# Fitting a nanobody to a DUF2442 domain

How does a binder cover a surface where oily side chains lie among acids and exposed backbone? Burying nonpolar groups pays, but a polar group stripped of water needs a new partner. Here the binder is a nanobody, and the target is a DUF2442 domain-containing protein from Betaproteobacteria.

Target sequence: MHGIPISHQVRILERSVYGFWVDLGNERLYAAYADFPWFADATIEQISDVRRPSADHLYWPALDVDLAVASLRDPAAFPLIAR

Starting nanobody: QVQLVESGGGSVQPGESLRLSCQASGRISKIYSMAWYRQAPGKQRELVARILGNLPPEYGDSAWGRFTISRDNTRNTVYLQMTSLNVEDTAVYYCNGYIRLRGSPGQGDEYWGRGTQVTVSS

In silico complex, binder last:
Amino acid sequence: MHGIPISHQVRILERSVYGFWVDLGNERLYAAYADFPWFADATIEQISDVRRPSADHLYWPALDVDLAVASLRDPAAFPLIAR
Amino acid sequence: QVQLVESGGGSVQPGESLRLSCQASGRISKIYSMAWYRQAPGKQRELVARILGNLPPEYGDSAWGRFTISRDNTRNTVYLQMTSLNVEDTAVYYCNGYIRLRGSPGQGDEYWGRGTQVTVSS
Repeated sequence: MHGIPISHQVRILERSVYGFWVDLGNERLYAAYADFPWFADATIEQISDVRRPSADHLYWPALDVDLAVASLRDPAAFPLIAR
Repeated sequence: QVQLVESGGGSVQPGESLRLSCQASGRISKIYSMAWYRQAPGKQRELVARILGNLPPEYGDSAWGRFTISRDNTRNTVYLQMTSLNVEDTAVYYCNGYIRLRGSPGQGDEYWGRGTQVTVSS
């Protein structure tokens, strides 16, 4: 079986009222809706449909949201400016 | 383009009330959030209140219990009702929004108003 490298693994864990957990295999990162407002009104199905096209980027096709992994680690250091 | 225009600032005495308004205008397809921040001279800008999607409003420590944020979606407007004002509330109040433009690909952007001055003095 051809495995997906850990650097391309992603899945969404249980969500809370104020955000959701992103599992990258080797770390878990919390995405608060306050830091990533595009997800606040999204359904769990839309949030769960996430792709990791590179080690550094995540993409949600149903929401058309592209985020750097680094912005999840430190949202305050990465302003939410149009990519 | 999007413009956020604040109004309702002014000078009041301690204990009085003010209501701020911020109207978003332009080619808007979605407003994800609207918020009020403030910055007093020599201080860092701080969150006062935020409406994010359909979640309950969020308030900064300085606003808790005294200020109320509300919105009118028919006018793309948010309000900040401020009561029991004191001298420490003197600041420029800025409207902030995360807004997607009509016809734009991808997620929306952050926009700021120019601010409205609130001065509380005896």

Every structure and binding verdict here comes from computation, not experiment. Numbering runs sequentially along each chain, without an antibody scheme. Changes always refer to the nanobody, whose binding loops are CDR1, CDR2 and CDR3. The starting design, which has no reliable placement on the target, is the current lead as we begin.

## 1. Y32I

What happens when Y32I replaces a CDR1 ring with a branched chain? The modelled interaction gets weaker. Neither design docks convincingly, so contacts cannot tell us why.

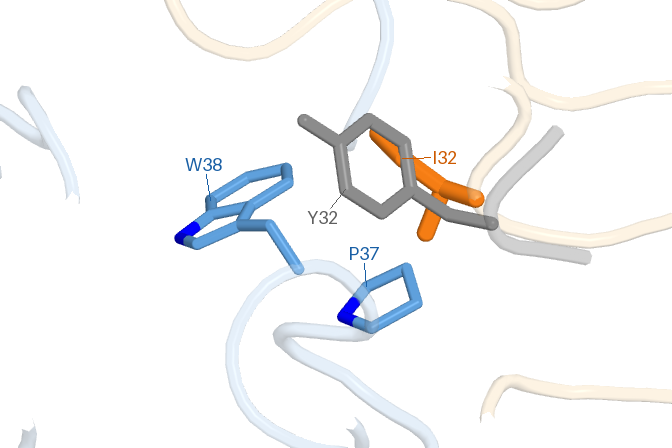
Y32I near target P37 and W38, with the old side chain gray, the new one orange and target residues blue. The close-ups each come from a single predicted structure, whose polar contacts are dashed; the text goes by what most predictions agree on, which may be fewer bonds.

## 2. Y32R and L55V

What about a positive charge, Y32R, with L55V in CDR2? This pair weakens the modelled interaction. The placement stays uncertain, and neither change can be singled out.

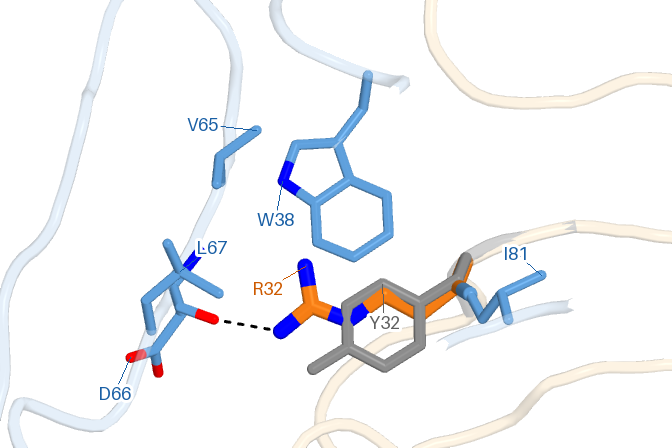
Y32R with target W38, V65, D66, L67 and I81, the old binder laid onto the new pose.

## 3. Y32I and D109I

Suppose Y32I comes with D109I, which removes a CDR3 acid? The modelled interaction is weaker than the starting design's. Again there is no dependable pose to interpret.

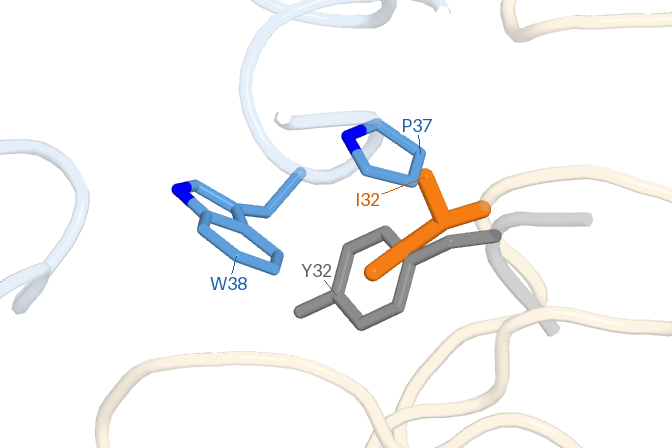
Y32I beside target P37 and W38.

## 4. S33I

How does S33I, in CDR1, fare? The modelled interaction gets much stronger, and this variant becomes the current lead. A credible pose appears, with the isoleucine against target P37 and I81. A nonpolar branch probably bridges these oily residues as a small, polar serine cannot.

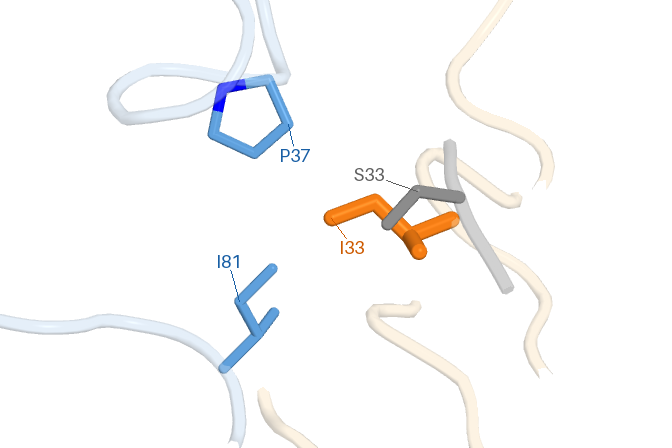
S33I with target P37 and I81.

## 5. G53Y

What does G53Y do in CDR2? It makes the modelled interaction much weaker. The glycine only grazes target A40 and D41, and with tyrosine the pose becomes unreliable. The loop may lack room for a ring or need glycine's backbone freedom.

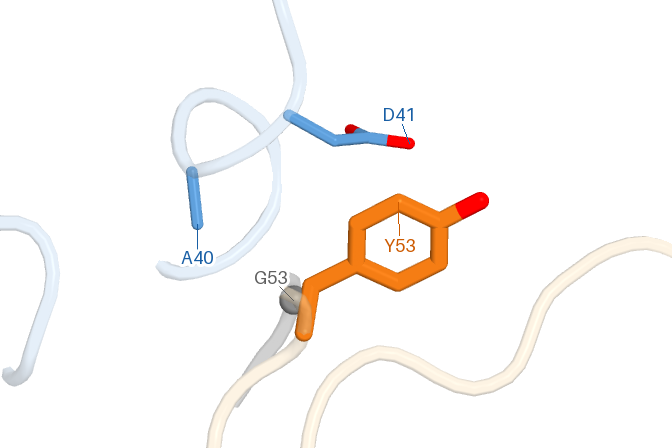
G53Y near target A40 and D41.

## 6. L55Q

And a polar side chain in CDR2, through L55Q? The modelled interaction holds about level, so the current lead stays. Leucine's contact with target Y33 gives way to a hydrogen bond to the target's V17 backbone, while binder L52 gains contact with target A34. These gains and losses seem to cancel.

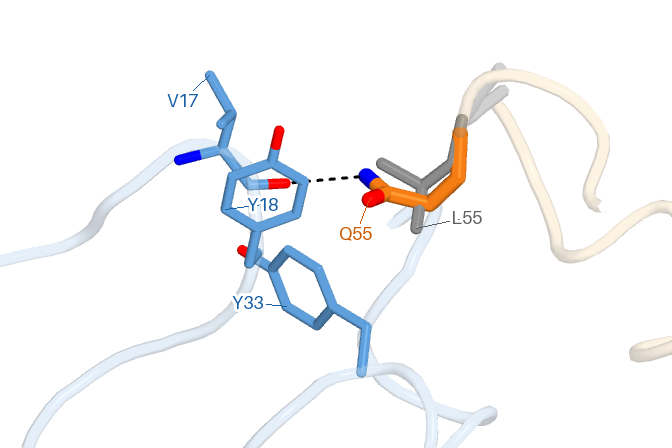
L55Q with target V17, Y18 and Y33.

## 7. L52F and L55V

What if one CDR2 leucine grows and another shrinks, with L52F and L55V? The modelled interaction weakens sharply. Both leucines rest against target Y33, and L52 also meets target P37 and A40. The variant has no trustworthy pose, perhaps because the ring crowds this patch, though valine may contribute.

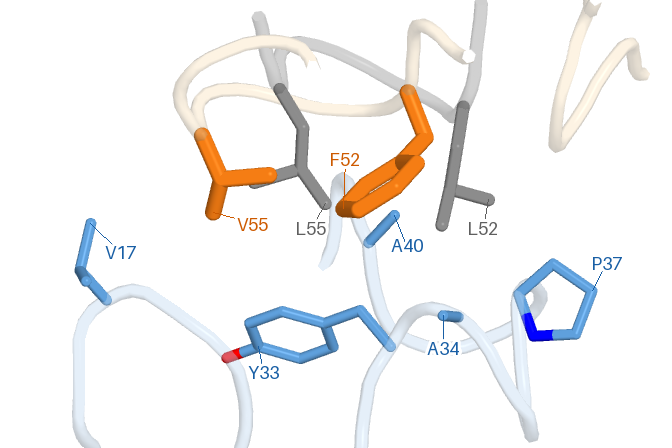
L52F and L55V among target V17, Y33, A34, P37 and A40.

## 8. L52T and Q107R

How do L52T in CDR2 and Q107R in CDR3 combine? They give a weaker modelled interaction. Threonine keeps target P37 but loses Y33 and A40, and binder Y98 leaves target P37. Arginine preserves glutamine's hydrogen bonds to target W38 and D66, while trading contact with V65 and D66 for L67. Thinner nonpolar coverage is a plausible cause.

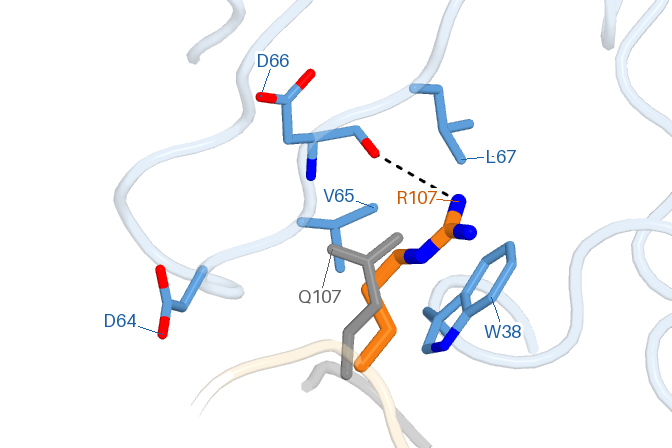
Q107R with target W38, D64, V65, D66 and L67.

## 9. Y32M and N54V

What follows from Y32M in CDR1 with N54V in CDR2? The modelled interaction is far weaker, and the docking turns uncertain. In the current lead, Y32 lies against target P37 and W38, and N54 hydrogen-bonds to target D41. Methionine lacks the flat ring and valine the polar side chain, so either could matter.

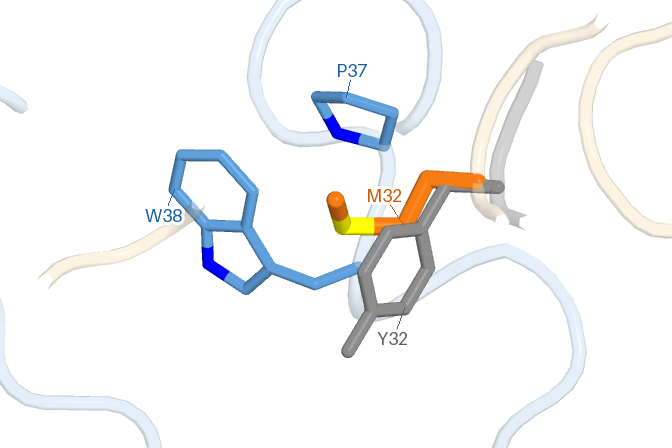
Y32M beside target P37 and W38.

## 10. L52F and Q107E

What if L52F is paired with an acid, Q107E? A much weaker modelled interaction results, with no dependable pose. Phenylalanine may crowd leucine's place by target Y33, P37 and A40. Glutamate, unlike glutamine, cannot donate a side-chain hydrogen bond to the target's D66 backbone and may be repelled by nearby acids.

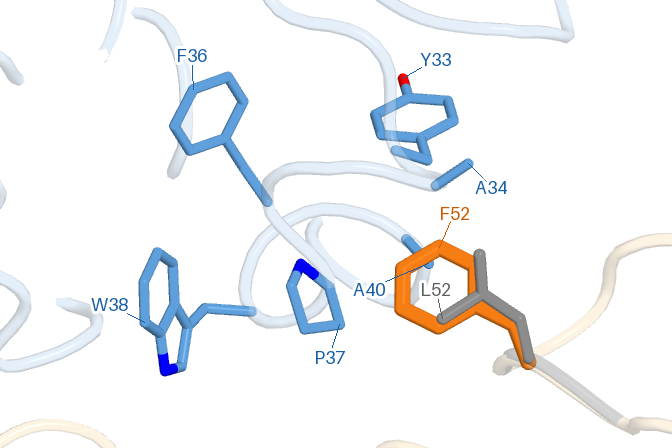
L52F near target Y33, A34, P37 and A40, the variant laid onto the earlier design's pose.

## 11. L52I and N54K

Where do L52I and N54K take CDR2? The modelled interaction gets stronger, and both changes enter the current lead. Isoleucine keeps target P37 and exchanges Y33 and A40 for A34, while binder Y98 loses target P37. Lysine retains the backbone hydrogen bond to target D41 and lies against that acid, replacing asparagine's side-chain bond. Opposite charges may help, although no salt bridge appears and neither change is tested alone.

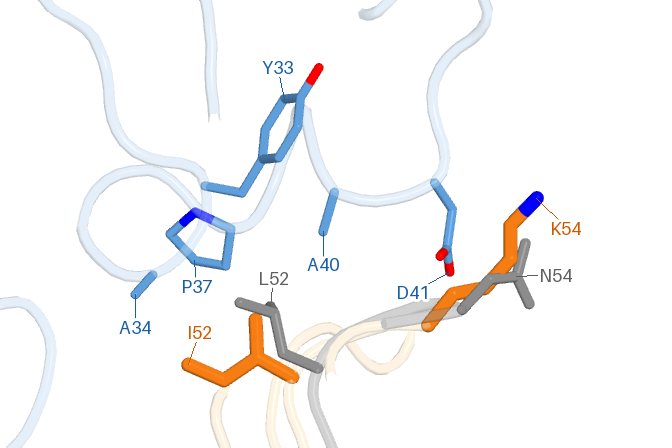
L52I and N54K with target Y33, A34, P37, A40 and D41.

## 12. Q107F

How does an aromatic ring in CDR3, Q107F, perform? The modelled interaction gets much weaker. Phenylalanine touches target W38, D64, V65 and D66, but glutamine's hydrogen bonds to W38 and D66 vanish, as does binder R100's bond to the target's D64 backbone. Extra contact, including binder Y98's return to target P37, apparently cannot repay those losses.

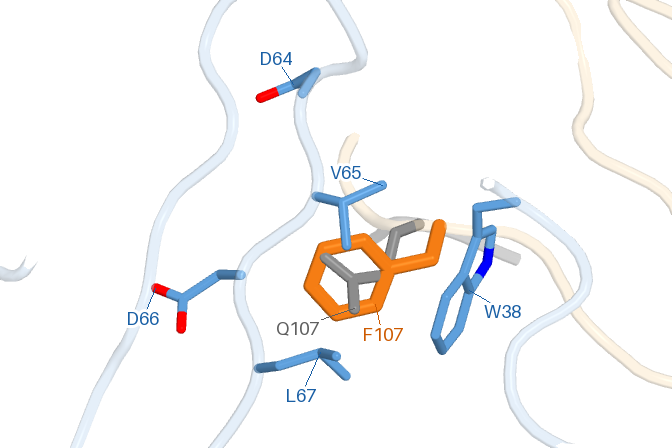
Q107F among target W38, D64, V65, D66 and L67.

## 13. K30R and R100N

What if CDR1 gains an arginine and CDR3 loses one, through K30R and R100N? The modelled interaction weakens. Position 30 keeps its salt bridge to target D41, and binder L55 gains target A40. But asparagine makes no lasting contact, whereas R100 bonds to the target's L63 and D64 backbone and pairs with D64's charge. That loss is the likelier cause.

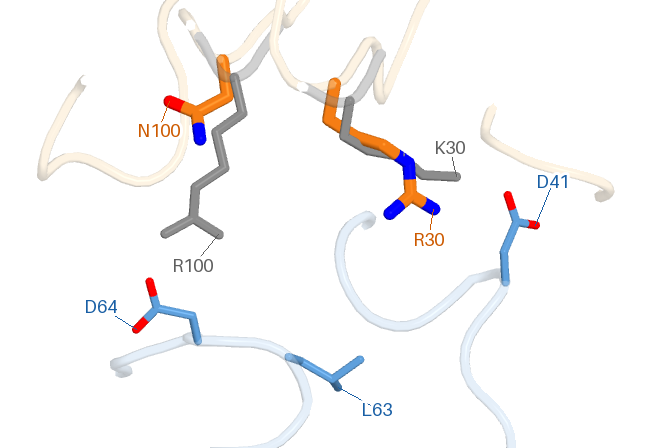
R100N and K30R with target D41, L63 and D64.

## 14. N96V and E110Q

What do N96V and E110Q do at the two ends of CDR3? They strengthen the modelled interaction, and both join the current lead. Valine settles against target I81, which asparagine only brushes; binder framework residue Y37 also reaches I81 as binder Y98 leaves it. Glutamine keeps glutamate's contact with I81 and hydrogen bond to the target's A82 backbone. Less polar surroundings probably suit I81, but the credit cannot be divided.

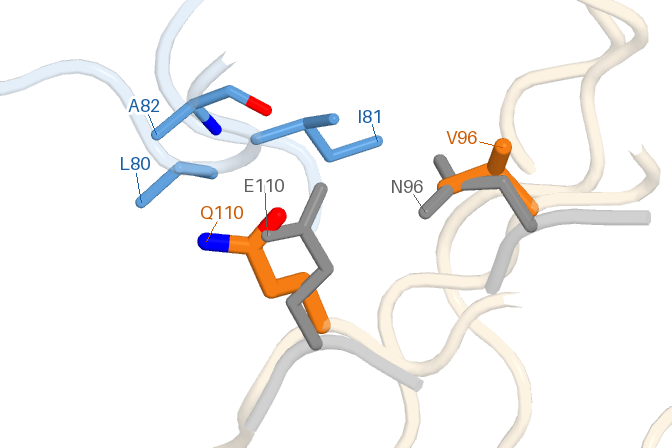
E110Q and N96V with target L80, I81 and A82.

## 15. Y32W and I33P

How does CDR1 respond to Y32W with I33P? Its design's modelled interaction becomes far weaker. The old pair covers target P37, W38 and I81, but the new pair yields no reliable pose. Tryptophan may be too large, or proline may bend the loop away.

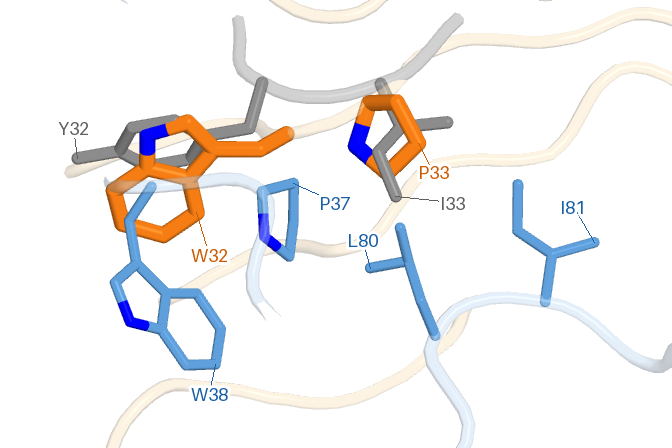
Y32W and I33P near target P37, W38, L80 and I81.

## 16. R50W and G53R

What comes of R50W and G53R in CDR2? The modelled interaction weakens greatly. Both old residues only skim the target, whereas tryptophan reaches target I81 and arginine forms a salt bridge with target D41. Yet binder K54 loses its backbone bond to D41. As with G53Y, replacing glycine may distort the loop, though the tryptophan could also be responsible.

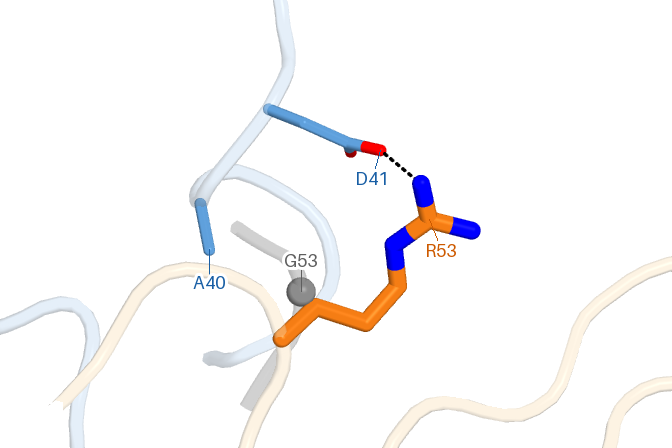
G53R with target A40 and D41.

## 17. Y98R

What about Y98R in CDR3? This change leaves the modelled interaction much weaker. Tyrosine lies against target W38 and L80, while arginine offers only a hydrogen bond to L80's backbone. Binder I33 slips from target I81 to L80, and binder R100 loses its bond to the target's D64 backbone as binder G106 gains one to D64. The ring seems to both cover this patch and position its neighbours.

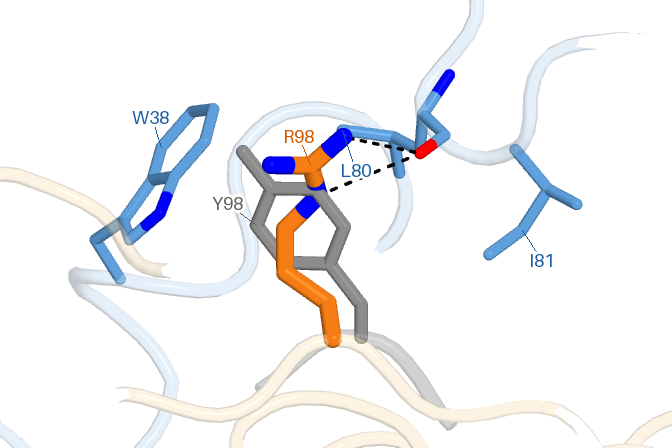
Y98R with target W38, L80 and I81.

## 18. Y32F and Y98L

What if two tyrosines lose their polarity, through Y32F and Y98L? The modelled interaction gets weaker. Phenylalanine keeps target P37 and W38, but leucine holds W38 without L80. Binder I33 and G106 shift as they do with Y98R, and binder R100 loses its bonds to the target backbone. The resemblance points to position 98, without proving it.

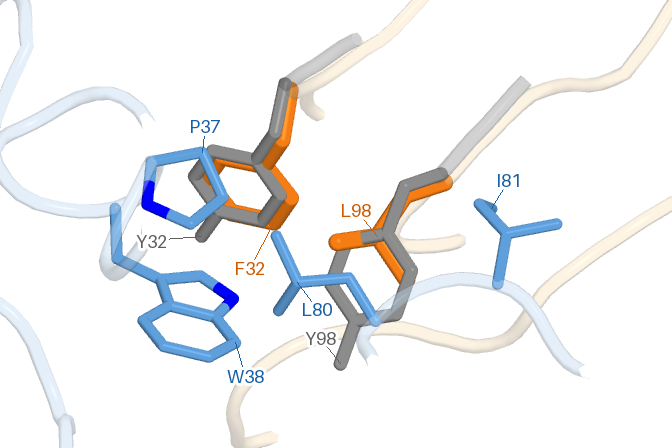
Y98L and Y32F with target P37, W38, L80 and I81.

## 19. Y32F and R100G

And Y32F together with R100G? The modelled interaction is much weaker. Phenylalanine again meets target P37 and W38, but glycine cannot replace arginine's bonds to the target's L63 and D64 backbone, and the pose shifts. Together with R100N, this suggests that the long arginine anchors CDR3.

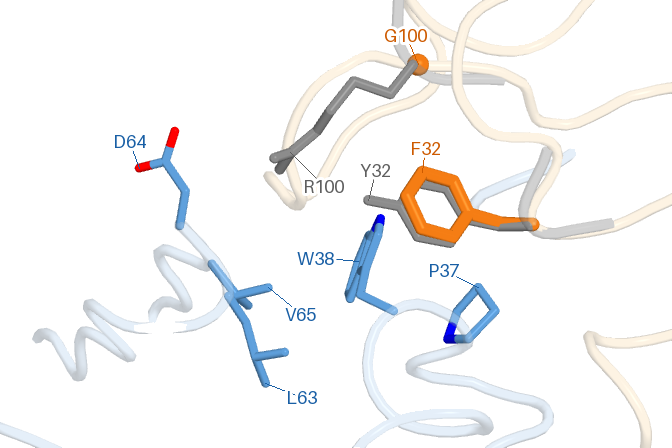
Y32F and R100G with target P37, W38, L63, D64 and V65.

## What this target wants

The best design is variant 14, carrying S33I, L52I, N54K, N96V and E110Q. Its interface is confidently predicted, and its modelled interaction is far stronger than the starting design's.

Final nanobody: QVQLVESGGGSVQPGESLRLSCQASGRISKIYIMAWYRQAPGKQRELVARIIGKLPPEYGDSAWGRFTISRDNTRNTVYLQMTSLNVEDTAVYYCVGYIRLRGSPGQGDQYWGRGTQVTVSS

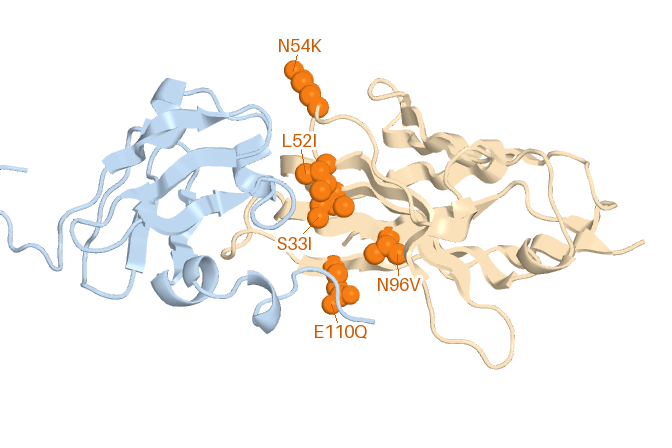
The whole final complex, with the target pale blue, the binder pale orange and side chains that differ from the start as orange spheres.

The predictions favor a nonpolar centre over target P37, W38, L80 and I81. Binder I33, the clearest single gain, bridges P37 and I81, while the rings of binder Y32 and Y98 flank W38. Binder Y37, V96, Q110 and W112 surround target I81, and a medium aliphatic chain at binder position 52 suits target A34 and P37. Binder position 55 accepts leucine or glutamine.

Around that centre, they favor binder K30 and K54 beside target D41, and hydrogen-bonding side chains for the exposed target backbone: R100 for L63 and D64, Q107 for D66, and Q110 for A82.

They disfavor bulk at binder position 53, arginine at 98 and phenylalanine at 107. From paired changes, they also warn against a ring at 52 or a short side chain at 100. A new contact is seldom predicted to pay when it displaces existing hydrogen bonds to the target backbone.